The target was a bacterial Ig-like domain-containing protein from Eubacteriales.

Target sequence: MKRWLTLTLAGLLALSLAGCGSSDGAGSSAPQKINSSSSESSSVQTAGDPWGLTLSVKDVTPTGLTLVITQQGGSPSGELQYGGAYTLEVEQDGTWQNVPDIVDGNFAWDGMAYLVTMDGETEQAVDWNWLFGPLSPGHYRLSKEFMDFRDTGDYDTQLYEVEFDIP

Starting minibinder sequence: MIRITFPFAGIWYKIGEVPANDAEELARKIKEVLPDVEVEIVREENRTILIVRDKDGNESVIVLP

Modelled complex:
Amino acid sequence: MKRWLTLTLAGLLALSLAGCGSSDGAGSSAPQKINSSSSESSSVQTAGDPWGLTLSVKDVTPTGLTLVITQQGGSPSGELQYGGAYTLEVEQDGTWQNVPDIVDGNFAWDGMAYLVTMDGETEQAVDWNWLFGPLSPGHYRLSKEFMDFRDTGDYDTQLYEVEFDIP
Amino acid sequence: MIRITFPFAGIWYKIGEVPANDAEELARKIKEVLPDVEVEIVREENRTILIVRDKDGNESVIVLP
Repeated sequence: MKRWLTLTLAGLLALSLAGCGSSDGAGSSAPQKINSSSSESSSVQTAGDPWGLTLSVKDVTPTGLTLVITQQGGSPSGELQYGGAYTLEVEQDGTWQNVPDIVDGNFAWDGMAYLVTMDGETEQAVDWNWLFGPLSPGHYRLSKEFMDFRDTGDYDTQLYEVEFDIP
Repeated sequence: MIRITFPFAGIWYKIGEVPANDAEELARKIKEVLPDVEVEIVREENRTILIVRDKDGNESVIVLP
């Protein structure tokens, strides 16, 4: 019985850059701002989110993406944190199916947790090539657990999801 | 100094702060918080890996640059 831990850790060691985009989008002669009020009855789960977290993505490729964690508002009781682990699902026939991994043997996630940048954005590079290989075209969902951490064993967890396409 | 929050057997533990390049101090602090685990330190060219396991078969890892 082999109990090898083959540690393949890609992208988890990327330091989050505190990248604030330009604080004002004021361009000369720009169109007037659009007041976007979305209906709360639309399937938006972020309205009134207790921790003020929203996930989005950028730089999507078949082997990875940049996860953008936006924090604003909310009332966390401790420190918002996240680890390296995530899950990937592909939509097929109206249901979500786990993307099968390609790893021979065992693997492990890096166990460190990282702080969410409060009132701002935190970026996490996600490279799944080692785990899932290049994704086929399709509609996918990435799920990631966050915690409102106060102390050992004293925290709450919430699962957040973001959908994206591989063309 | 880096602050470590570490998952083991379904629980996140506050480990505390250690120097980023001191795997032995990190192992010691893990065993202070989790006295029944064994910690194996594996040094590779570009990283150091701590493997934490108990007698019940639970395992967790930390990768240091």

All structures and outcomes described here were computed, and none has been tested experimentally.

## Design 1

With threonine in place of Ile4 and serine in place of Phe6, the binder was predicted to bind far worse than its parent, the starting sequence. Ile4 had rested against target Met112, while Phe6 had grazed target Gly111. No reliable pose emerged for the variant. Losing two hydrophobic side chains from the first strand may have harmed the interface or the fold, and neither substitution was kept.

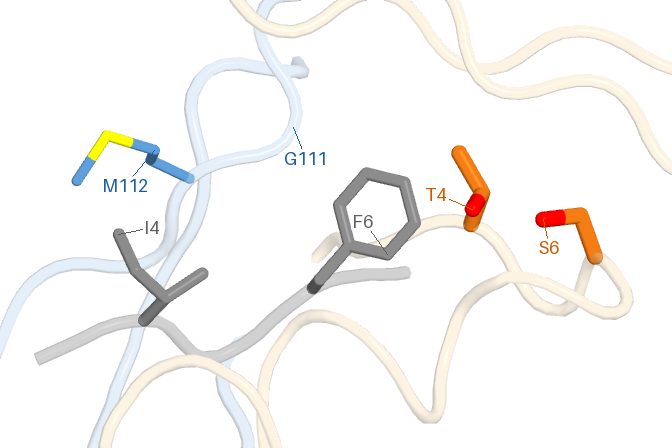
Threonine in place of Ile4 and serine in place of Phe6, overlaid on the parent pose, with old side chains gray, new ones orange and target Gly111 and Met112 blue. In every panel, a dashed line is a polar contact in that particular model; the text follows the consensus of the predictions, so the two can differ.

## Design 2

This design combined phenylalanine in place of Thr5, tyrosine in place of Lys14 and isoleucine in place of Val61. Predicted affinity decreased sharply. In the parent, Thr5 hydrogen-bonded to target Gln81, Lys14 lay against target Phe149, and Val61 paired with the backbone of target Gly111. The variant could not be placed with confidence, leaving the loss unexplained, and it was dropped.

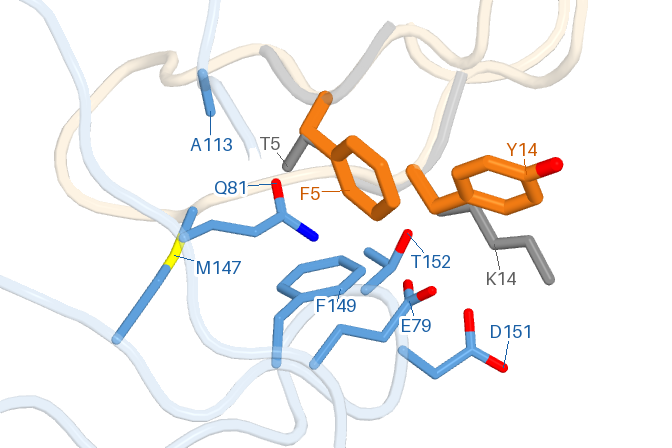
Phenylalanine in place of Thr5 and tyrosine in place of Lys14, overlaid on the parent pose near target Gln81, Ala113, Phe149 and Thr152.

## Design 3

Tyrosine in place of Ile2 and arginine in place of Ile11 were predicted to destabilize the complex severely. Ile2 had only brushed target Met112, and Ile11 target Gly153 and Tyr155. Such marginal contacts did not account for the result, and the variant had no dependable pose. The parent sequence was retained.

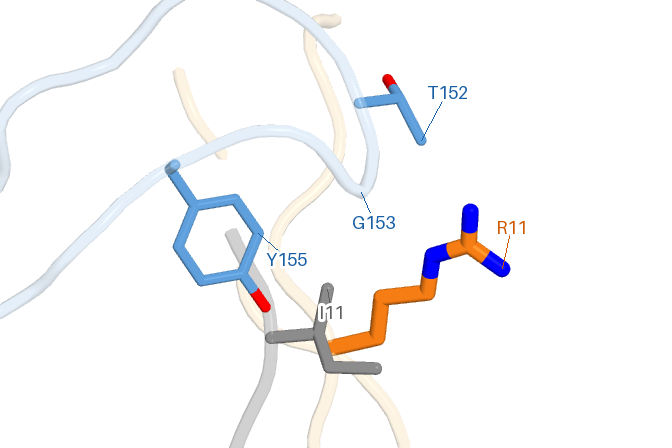
Arginine in place of Ile11, with target Thr152, Gly153 and Tyr155.

## Design 4

With leucine in place of both Phe6 and Pro7, computed binding went up. Leu6 packed against target Gly111, which Phe6 had hardly reached. Leu7 preserved the packing on that glycine and added a backbone-to-backbone hydrogen bond with it, plausibly because leucine has the amide hydrogen that proline lacks. Binder Trp12 also gained contact with target Gly83, Gly111 and Met112, although binder Val63 lost its hold on target Asp110. The two substitutions were not tested separately, and both entered the parent sequence.

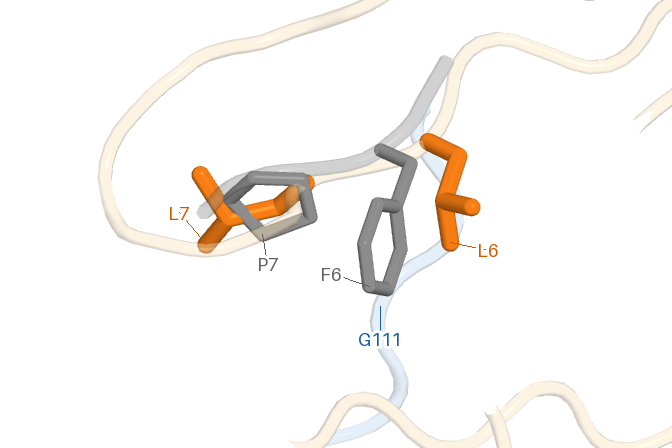
Leucine in place of both Phe6 and Pro7, beside target Gly111.

## Design 5

Proline in place of Leu6, threonine in place of Ile49 and leucine in place of Glu59 made predicted binding much weaker. Leu6 had contacted target Gly111 and Glu59 target Trp4, whereas Ile49 had no consistent partner. Proline fits poorly within a strand and may have distorted this one, but no trustworthy pose was available to confirm that. The design was set aside.

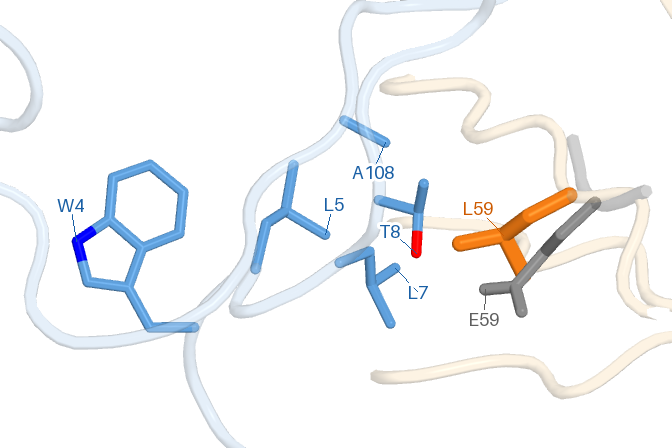
Leucine in place of Glu59, with target Trp4, Leu7 and Ala108.

## Design 6

The binder next received glutamate in place of Ile2 and tyrosine in place of Lys14, and predicted affinity increased. Position 2 had no stable target contact before or after. On the second strand, Tyr14 reproduced the lysine's packing against target Phe149 and its backbone hydrogen bond to target Thr152. An aromatic ring may suit Phe149, but the unchanged contacts did not establish the source of the gain. This design became the parent sequence.

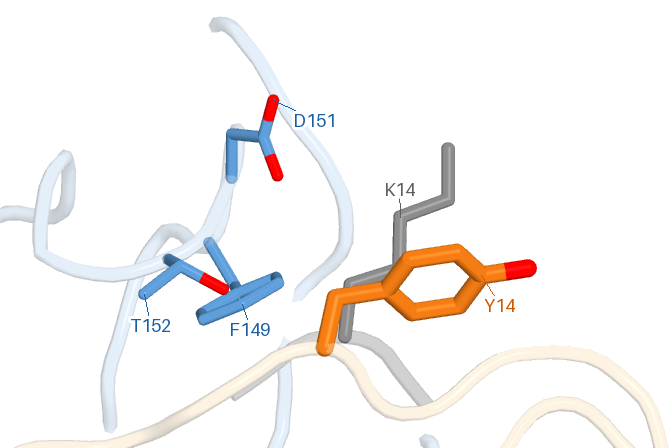
Tyrosine in place of Lys14, near target Phe149, Asp151 and Thr152.

## Design 7

Isoleucine in place of Val61 and methionine in place of Ile62 left computed binding about the same. Ile61, on the fifth strand, kept the backbone bond with target Gly111 and added packing against target Ala108 and Trp109. Met62 lay against target Met112, as isoleucine had. The extra contact brought no evident benefit, and the parent sequence stood.

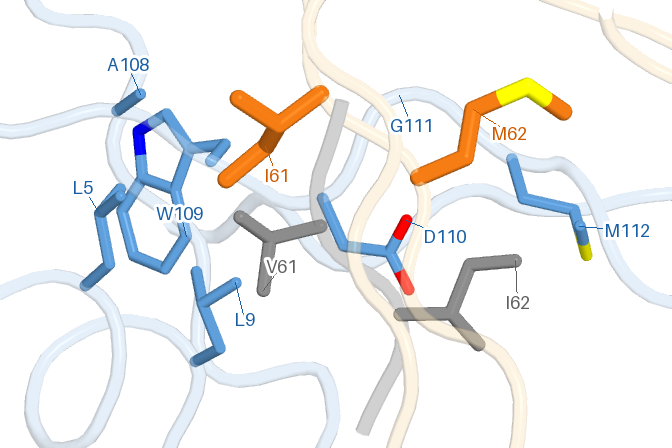
Isoleucine in place of Val61 and methionine in place of Ile62, with target Ala108, Trp109, Gly111 and Met112.

## Design 8

A design with lysine in place of Arg47 and isoleucine in place of Val61 was predicted to bind about as well as the parent sequence. Position 47 exchanged faint contact with target Leu7 and Leu12 for equally faint contact with target Leu9. Ile61 reached target Leu7 and stayed bonded to the backbone of target Gly111. These conservative substitutions appeared tolerated but were not adopted.

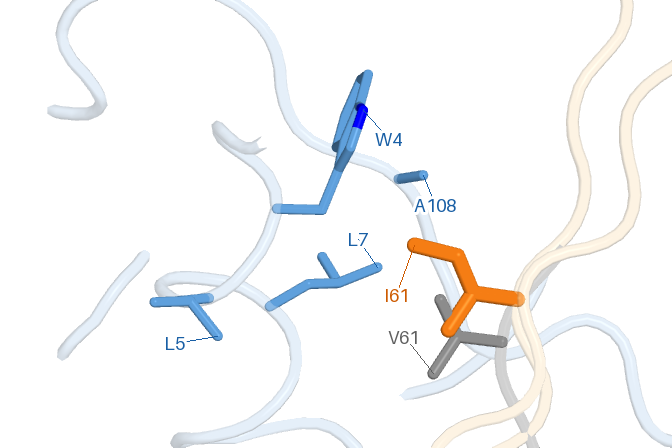
Isoleucine in place of Val61, near target Trp4, Leu5, Leu7 and Ala108.

## Design 9

With tyrosine in place of Ile49 and asparagine in place of Val61, computed binding went down. Position 49 still had no steady partner, and Asn61 preserved the backbone bond with target Gly111, but the binder shifted. The contacts offered no clear cause, although asparagine generally favors strands less than valine does. Both substitutions were discarded.

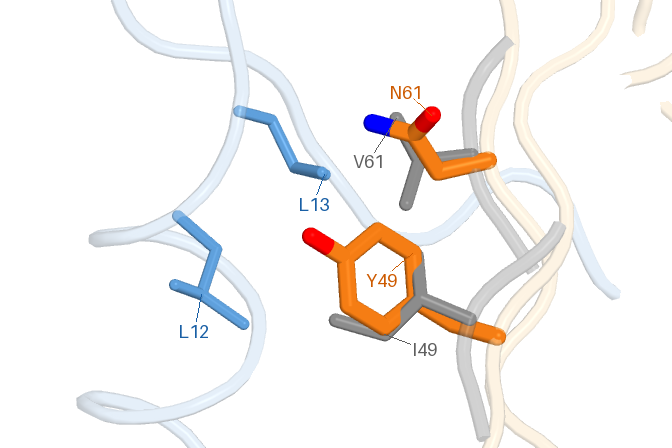
Asparagine in place of Val61 and tyrosine in place of Ile49 near target Leu12 and Leu13, with the parent overlaid on the new pose.

## Design 10

Alanine in place of Leu6, valine in place of Leu7 and leucine in place of Glu59 were together predicted to destabilize the complex. Ala6 only skimmed target Gly111 and Ala113, Val7 kept its contacts with Gly111, and Leu59 met target Ala108. The pose moved, giving binder Thr5, Val61 and Ile62 new contacts while separating binder Trp12 from target Gly83, Gly111 and Met112. The lost packing may have outweighed the gains, and the parent sequence was kept.

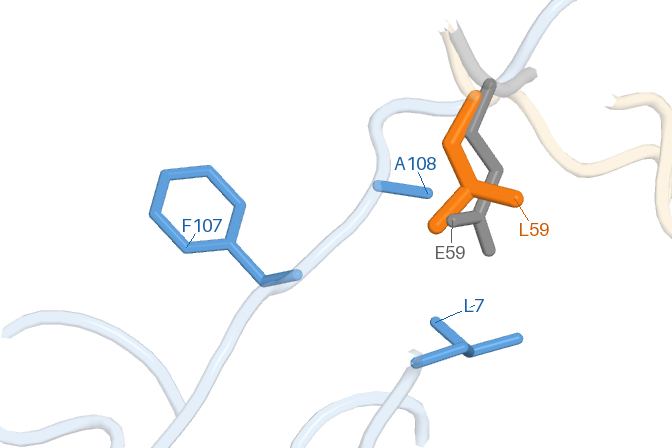
Leucine in place of Glu59 near target Leu7, Phe107 and Ala108, with the parent overlaid on the new pose.

## Design 11

Leucine in place of Arg3 and phenylalanine in place of Ile62 gave weaker predicted binding. Arg3 had formed a salt bridge with target Glu79, which the uncharged leucine scarcely touched. In a shifted pose, Phe62 covered target Gly111 and Met112, binder Leu6 moved from Gly111 to Met112, and binder Val63 regained target Asp110. Loss of the charge pair was a plausible cause, though it was not isolated. Neither substitution was carried forward.

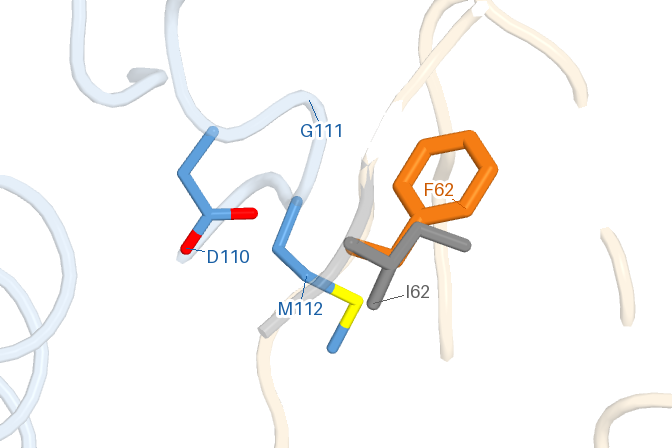
Phenylalanine in place of Ile62, beside target Asp110, Gly111 and Met112.

## Design 12

This design carried histidine in place of Tyr13, tryptophan in place of Ile51 and isoleucine in place of Val61. Predicted affinity was essentially unchanged. His13 rested on target Thr152 as tyrosine had, Trp51 reached the target's Arg3, and Ile61 again added target Ala108 and Trp109. More contact in these regions seemed to count for little, and the parent sequence remained as it was.

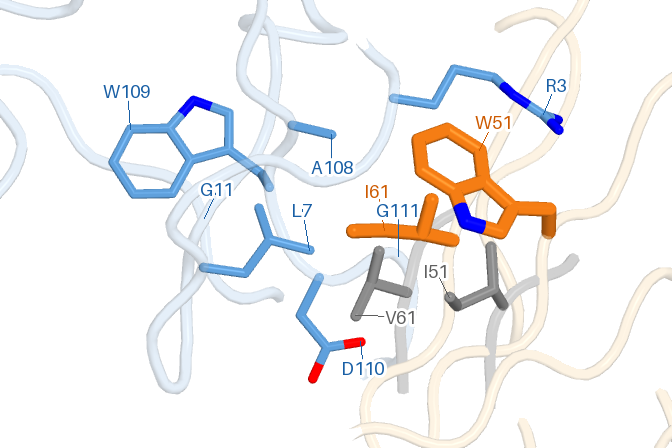
Isoleucine in place of Val61 and tryptophan in place of Ile51, with target Arg3, Ala108, Trp109 and Gly111.

## Design 13

With leucine in place of Met1, tyrosine in place of Ile4 and phenylalanine in place of Leu6, the binder was predicted to bind worse. The pose shifted, but position 1 still made no lasting contact and Tyr4 maintained the packing on target Met112. Phe6 only grazed target Gly111, as in the starting sequence, suggesting that leucine fitted better there. The design was not retained.

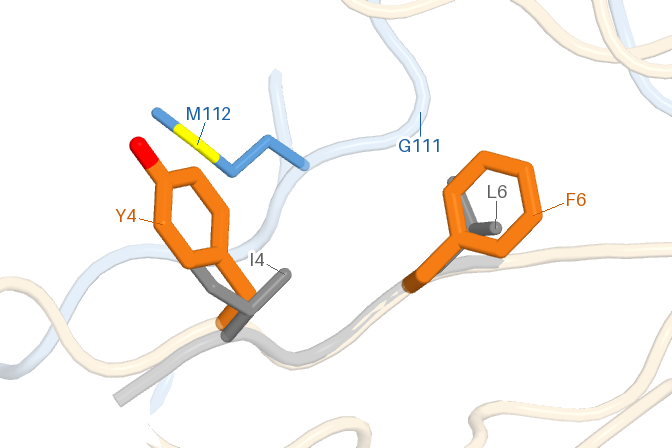
Tyrosine in place of Ile4 and phenylalanine in place of Leu6 near target Gly111 and Met112, with the parent overlaid on the new pose.

## Design 14

Tyrosine in place of both Arg3 and Ile4 decreased predicted affinity. Tyr3 hydrogen-bonded to target Glu79 and packed against it and target Leu115, but the salt bridge was gone. Tyr4 stayed on target Met112. Together with design 11, this suggested that neutral contacts could not replace a positive charge opposite Glu79. The parent sequence was unchanged.

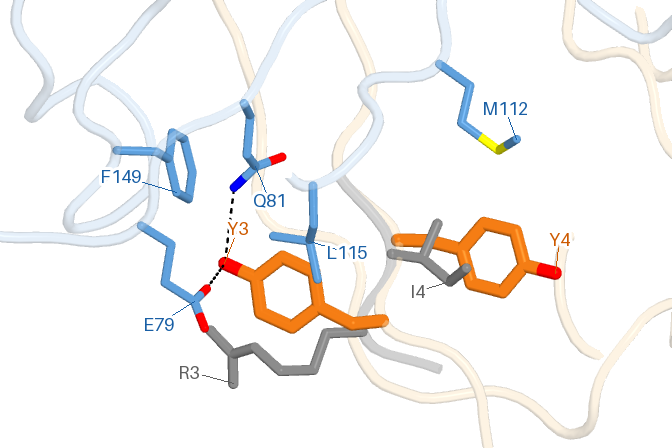
Tyrosine in place of both Arg3 and Ile4, with target Glu79, Met112 and Leu115.

## Design 15

Valine in place of Leu7 was combined with leucine in place of Arg47 and aspartate in place of Glu59. Computed binding went down steeply. Val7 kept the backbone bond with target Gly111 but lost the packing, while Leu47 and Asp59 made only glancing contacts. As the pose moved, binder Trp12 lost target Gly83, Gly111 and Met112. The same loss occurred in design 10, so valine's branching near the backbone may have disturbed this region, although both designs also altered position 59. The substitutions were dropped.

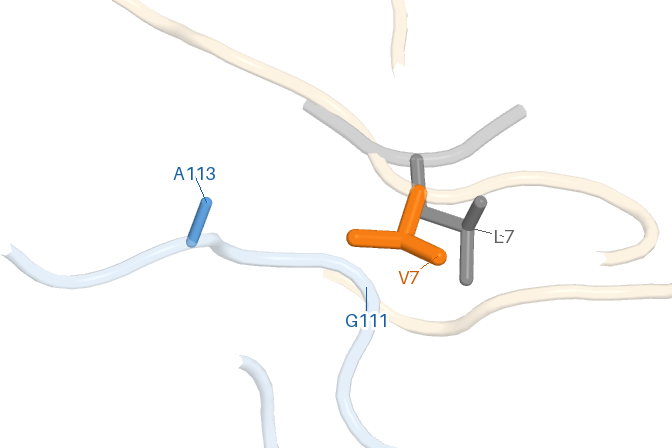
Valine in place of binder Leu7, beside target Gly111 and Ala113.

## Design 16

Glutamate in place of Leu7 and leucine in place of Tyr14 had little effect on predicted binding. Glu7 gave up the packing on target Gly111 but held the backbone bond, implying that this packing was dispensable. Leu14 preserved the contacts with target Phe149 and Thr152, so an aromatic ring did not appear essential there. The design did not replace the parent sequence.

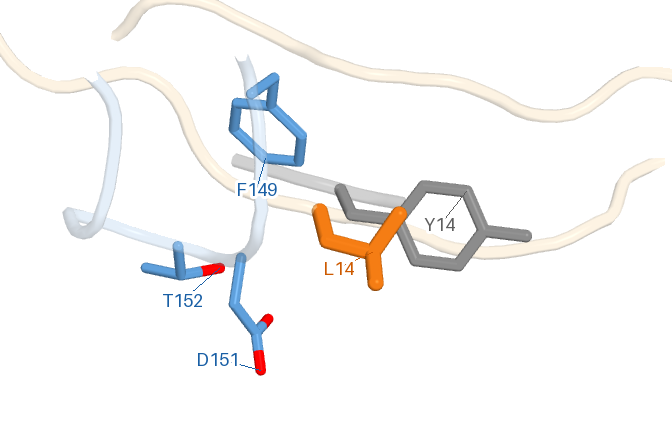
Leucine in place of Tyr14, near target Phe149, Asp151 and Thr152.

## Design 17

With histidine in place of Arg3 and leucine in place of Trp12, predicted binding was far weaker. His3 touched target Leu115 but formed no salt bridge with target Glu79. Binder Leu12 retained the backbone bonds and the packing on target Met147, Phe149 and Tyr155, yet no longer reached target Gly83, Gly111, Met112 or Ala113. The pose also shifted. Leucine was probably too small to span both surfaces, though the lost salt bridge may have shared the blame. Neither substitution was kept.

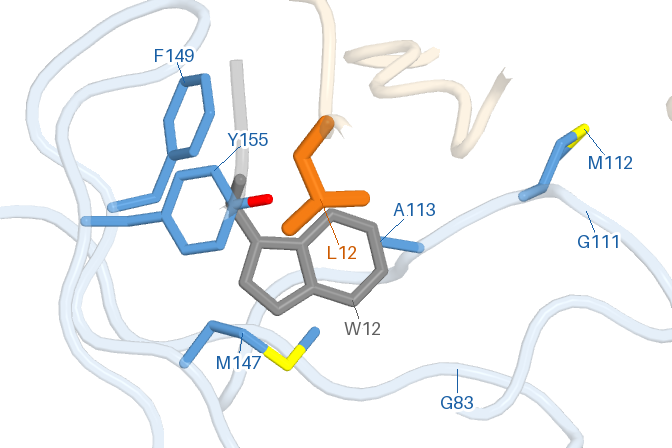
Leucine in place of Trp12, among target Gly83, Gly111, Met112, Ala113, Met147, Phe149 and Tyr155.

## Design 18

Tyrosine in place of Ile4, phenylalanine in place of Thr5 and methionine in place of Ile62 were predicted to stabilize the complex. Phe5 traded the hydrogen bond to target Gln81 for packing against it, while keeping the contacts with target Ala113 and Phe149. Tyr4 and Met62 both lay on target Met112. In the adjusted pose, binder Leu64 joined them and binder Val63 recovered target Asp110, although binder Leu7 lost its packing on target Gly111.

Fuller burial of this largely nonpolar surface may explain the gain. Each substitution had appeared earlier in a design that brought no improvement, so their effects seemed to depend on context. All three entered the parent sequence.

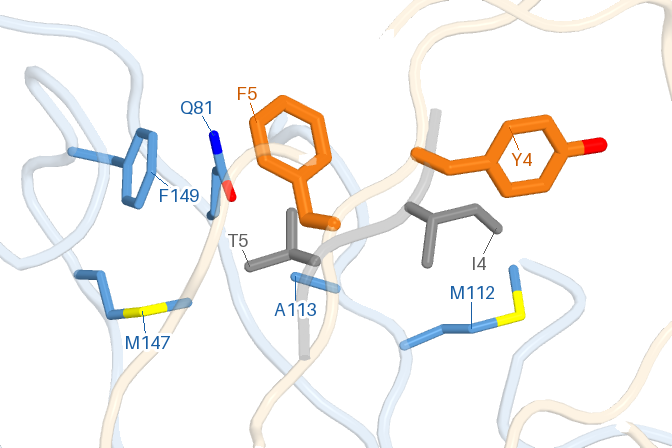
Phenylalanine in place of Thr5 and tyrosine in place of Ile4, with target Gln81, Met112, Ala113 and Phe149.

## Design 19

Threonine in place of Leu6 and arginine in place of Met62 greatly decreased predicted affinity. Leu6 had packed against target Gly111 and Met62 against target Met112. Polar or charged side chains may be ill suited to that patch, but the variant's pose was too uncertain to show this. The design was discarded.

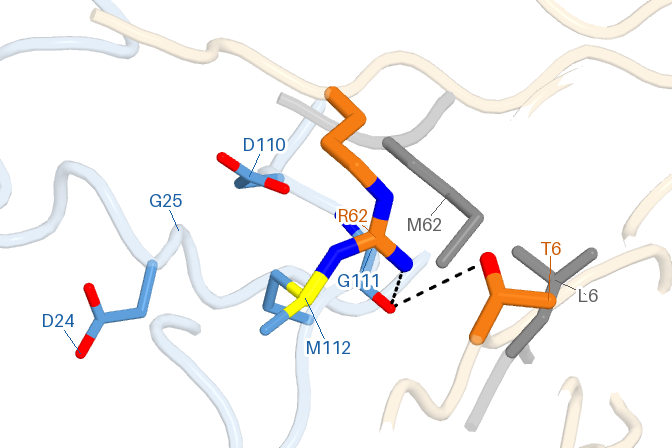
Arginine in place of Met62 and threonine in place of Leu6, with target Asp110, Gly111 and Met112.

## Final design and interface preferences

Design 18 was the best overall and was predicted to bind far better than the starting sequence, with a confidently modelled interface. It carried Leu6 and Leu7 from design 4, Glu2 and Tyr14 from design 6, and its own Tyr4, Phe5 and Met62.

Final sequence: MERYFLLFAGIWYYIGEVPANDAEELARKIKEVLPDVEVEIVREENRTILIVRDKDGNESVMVLP

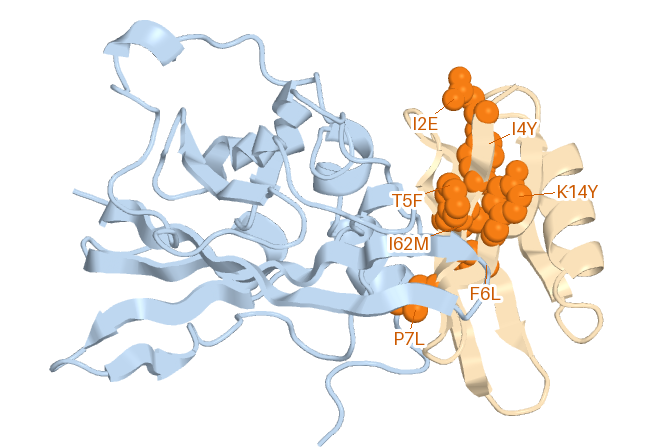
The final complex, with the target pale blue, the binder pale orange and the side chains that differ from the start as orange spheres.

The predictions favored a binder whose backbone hydrogen-bonded to the target's, with positions 7 and 61 meeting target Gly111, position 5 meeting Ala113 and position 12 meeting Gly153. On that framework they favored tryptophan at position 12, large enough to bridge the target's Gly111 to Ala113 segment and its Met147, Phe149 and Tyr155, and positively charged arginine at position 3, opposite target Glu79. Leucine suited position 6, and the best combination set Tyr4, Met62 and Leu64 around target Met112, with Phe5 against target Gln81, Ala113 and Phe149. Position 14 accepted tyrosine or leucine, position 7 leucine or glutamate, and position 61 valine or isoleucine.

Because substitutions always came in groups, these preferences remain inferences. Within that limit, the predictions argued against shrinking binder Trp12, removing the charge at position 3, placing proline at position 6 or 7 or valine at position 7, and introducing polar side chains at positions 6, 61 and 62.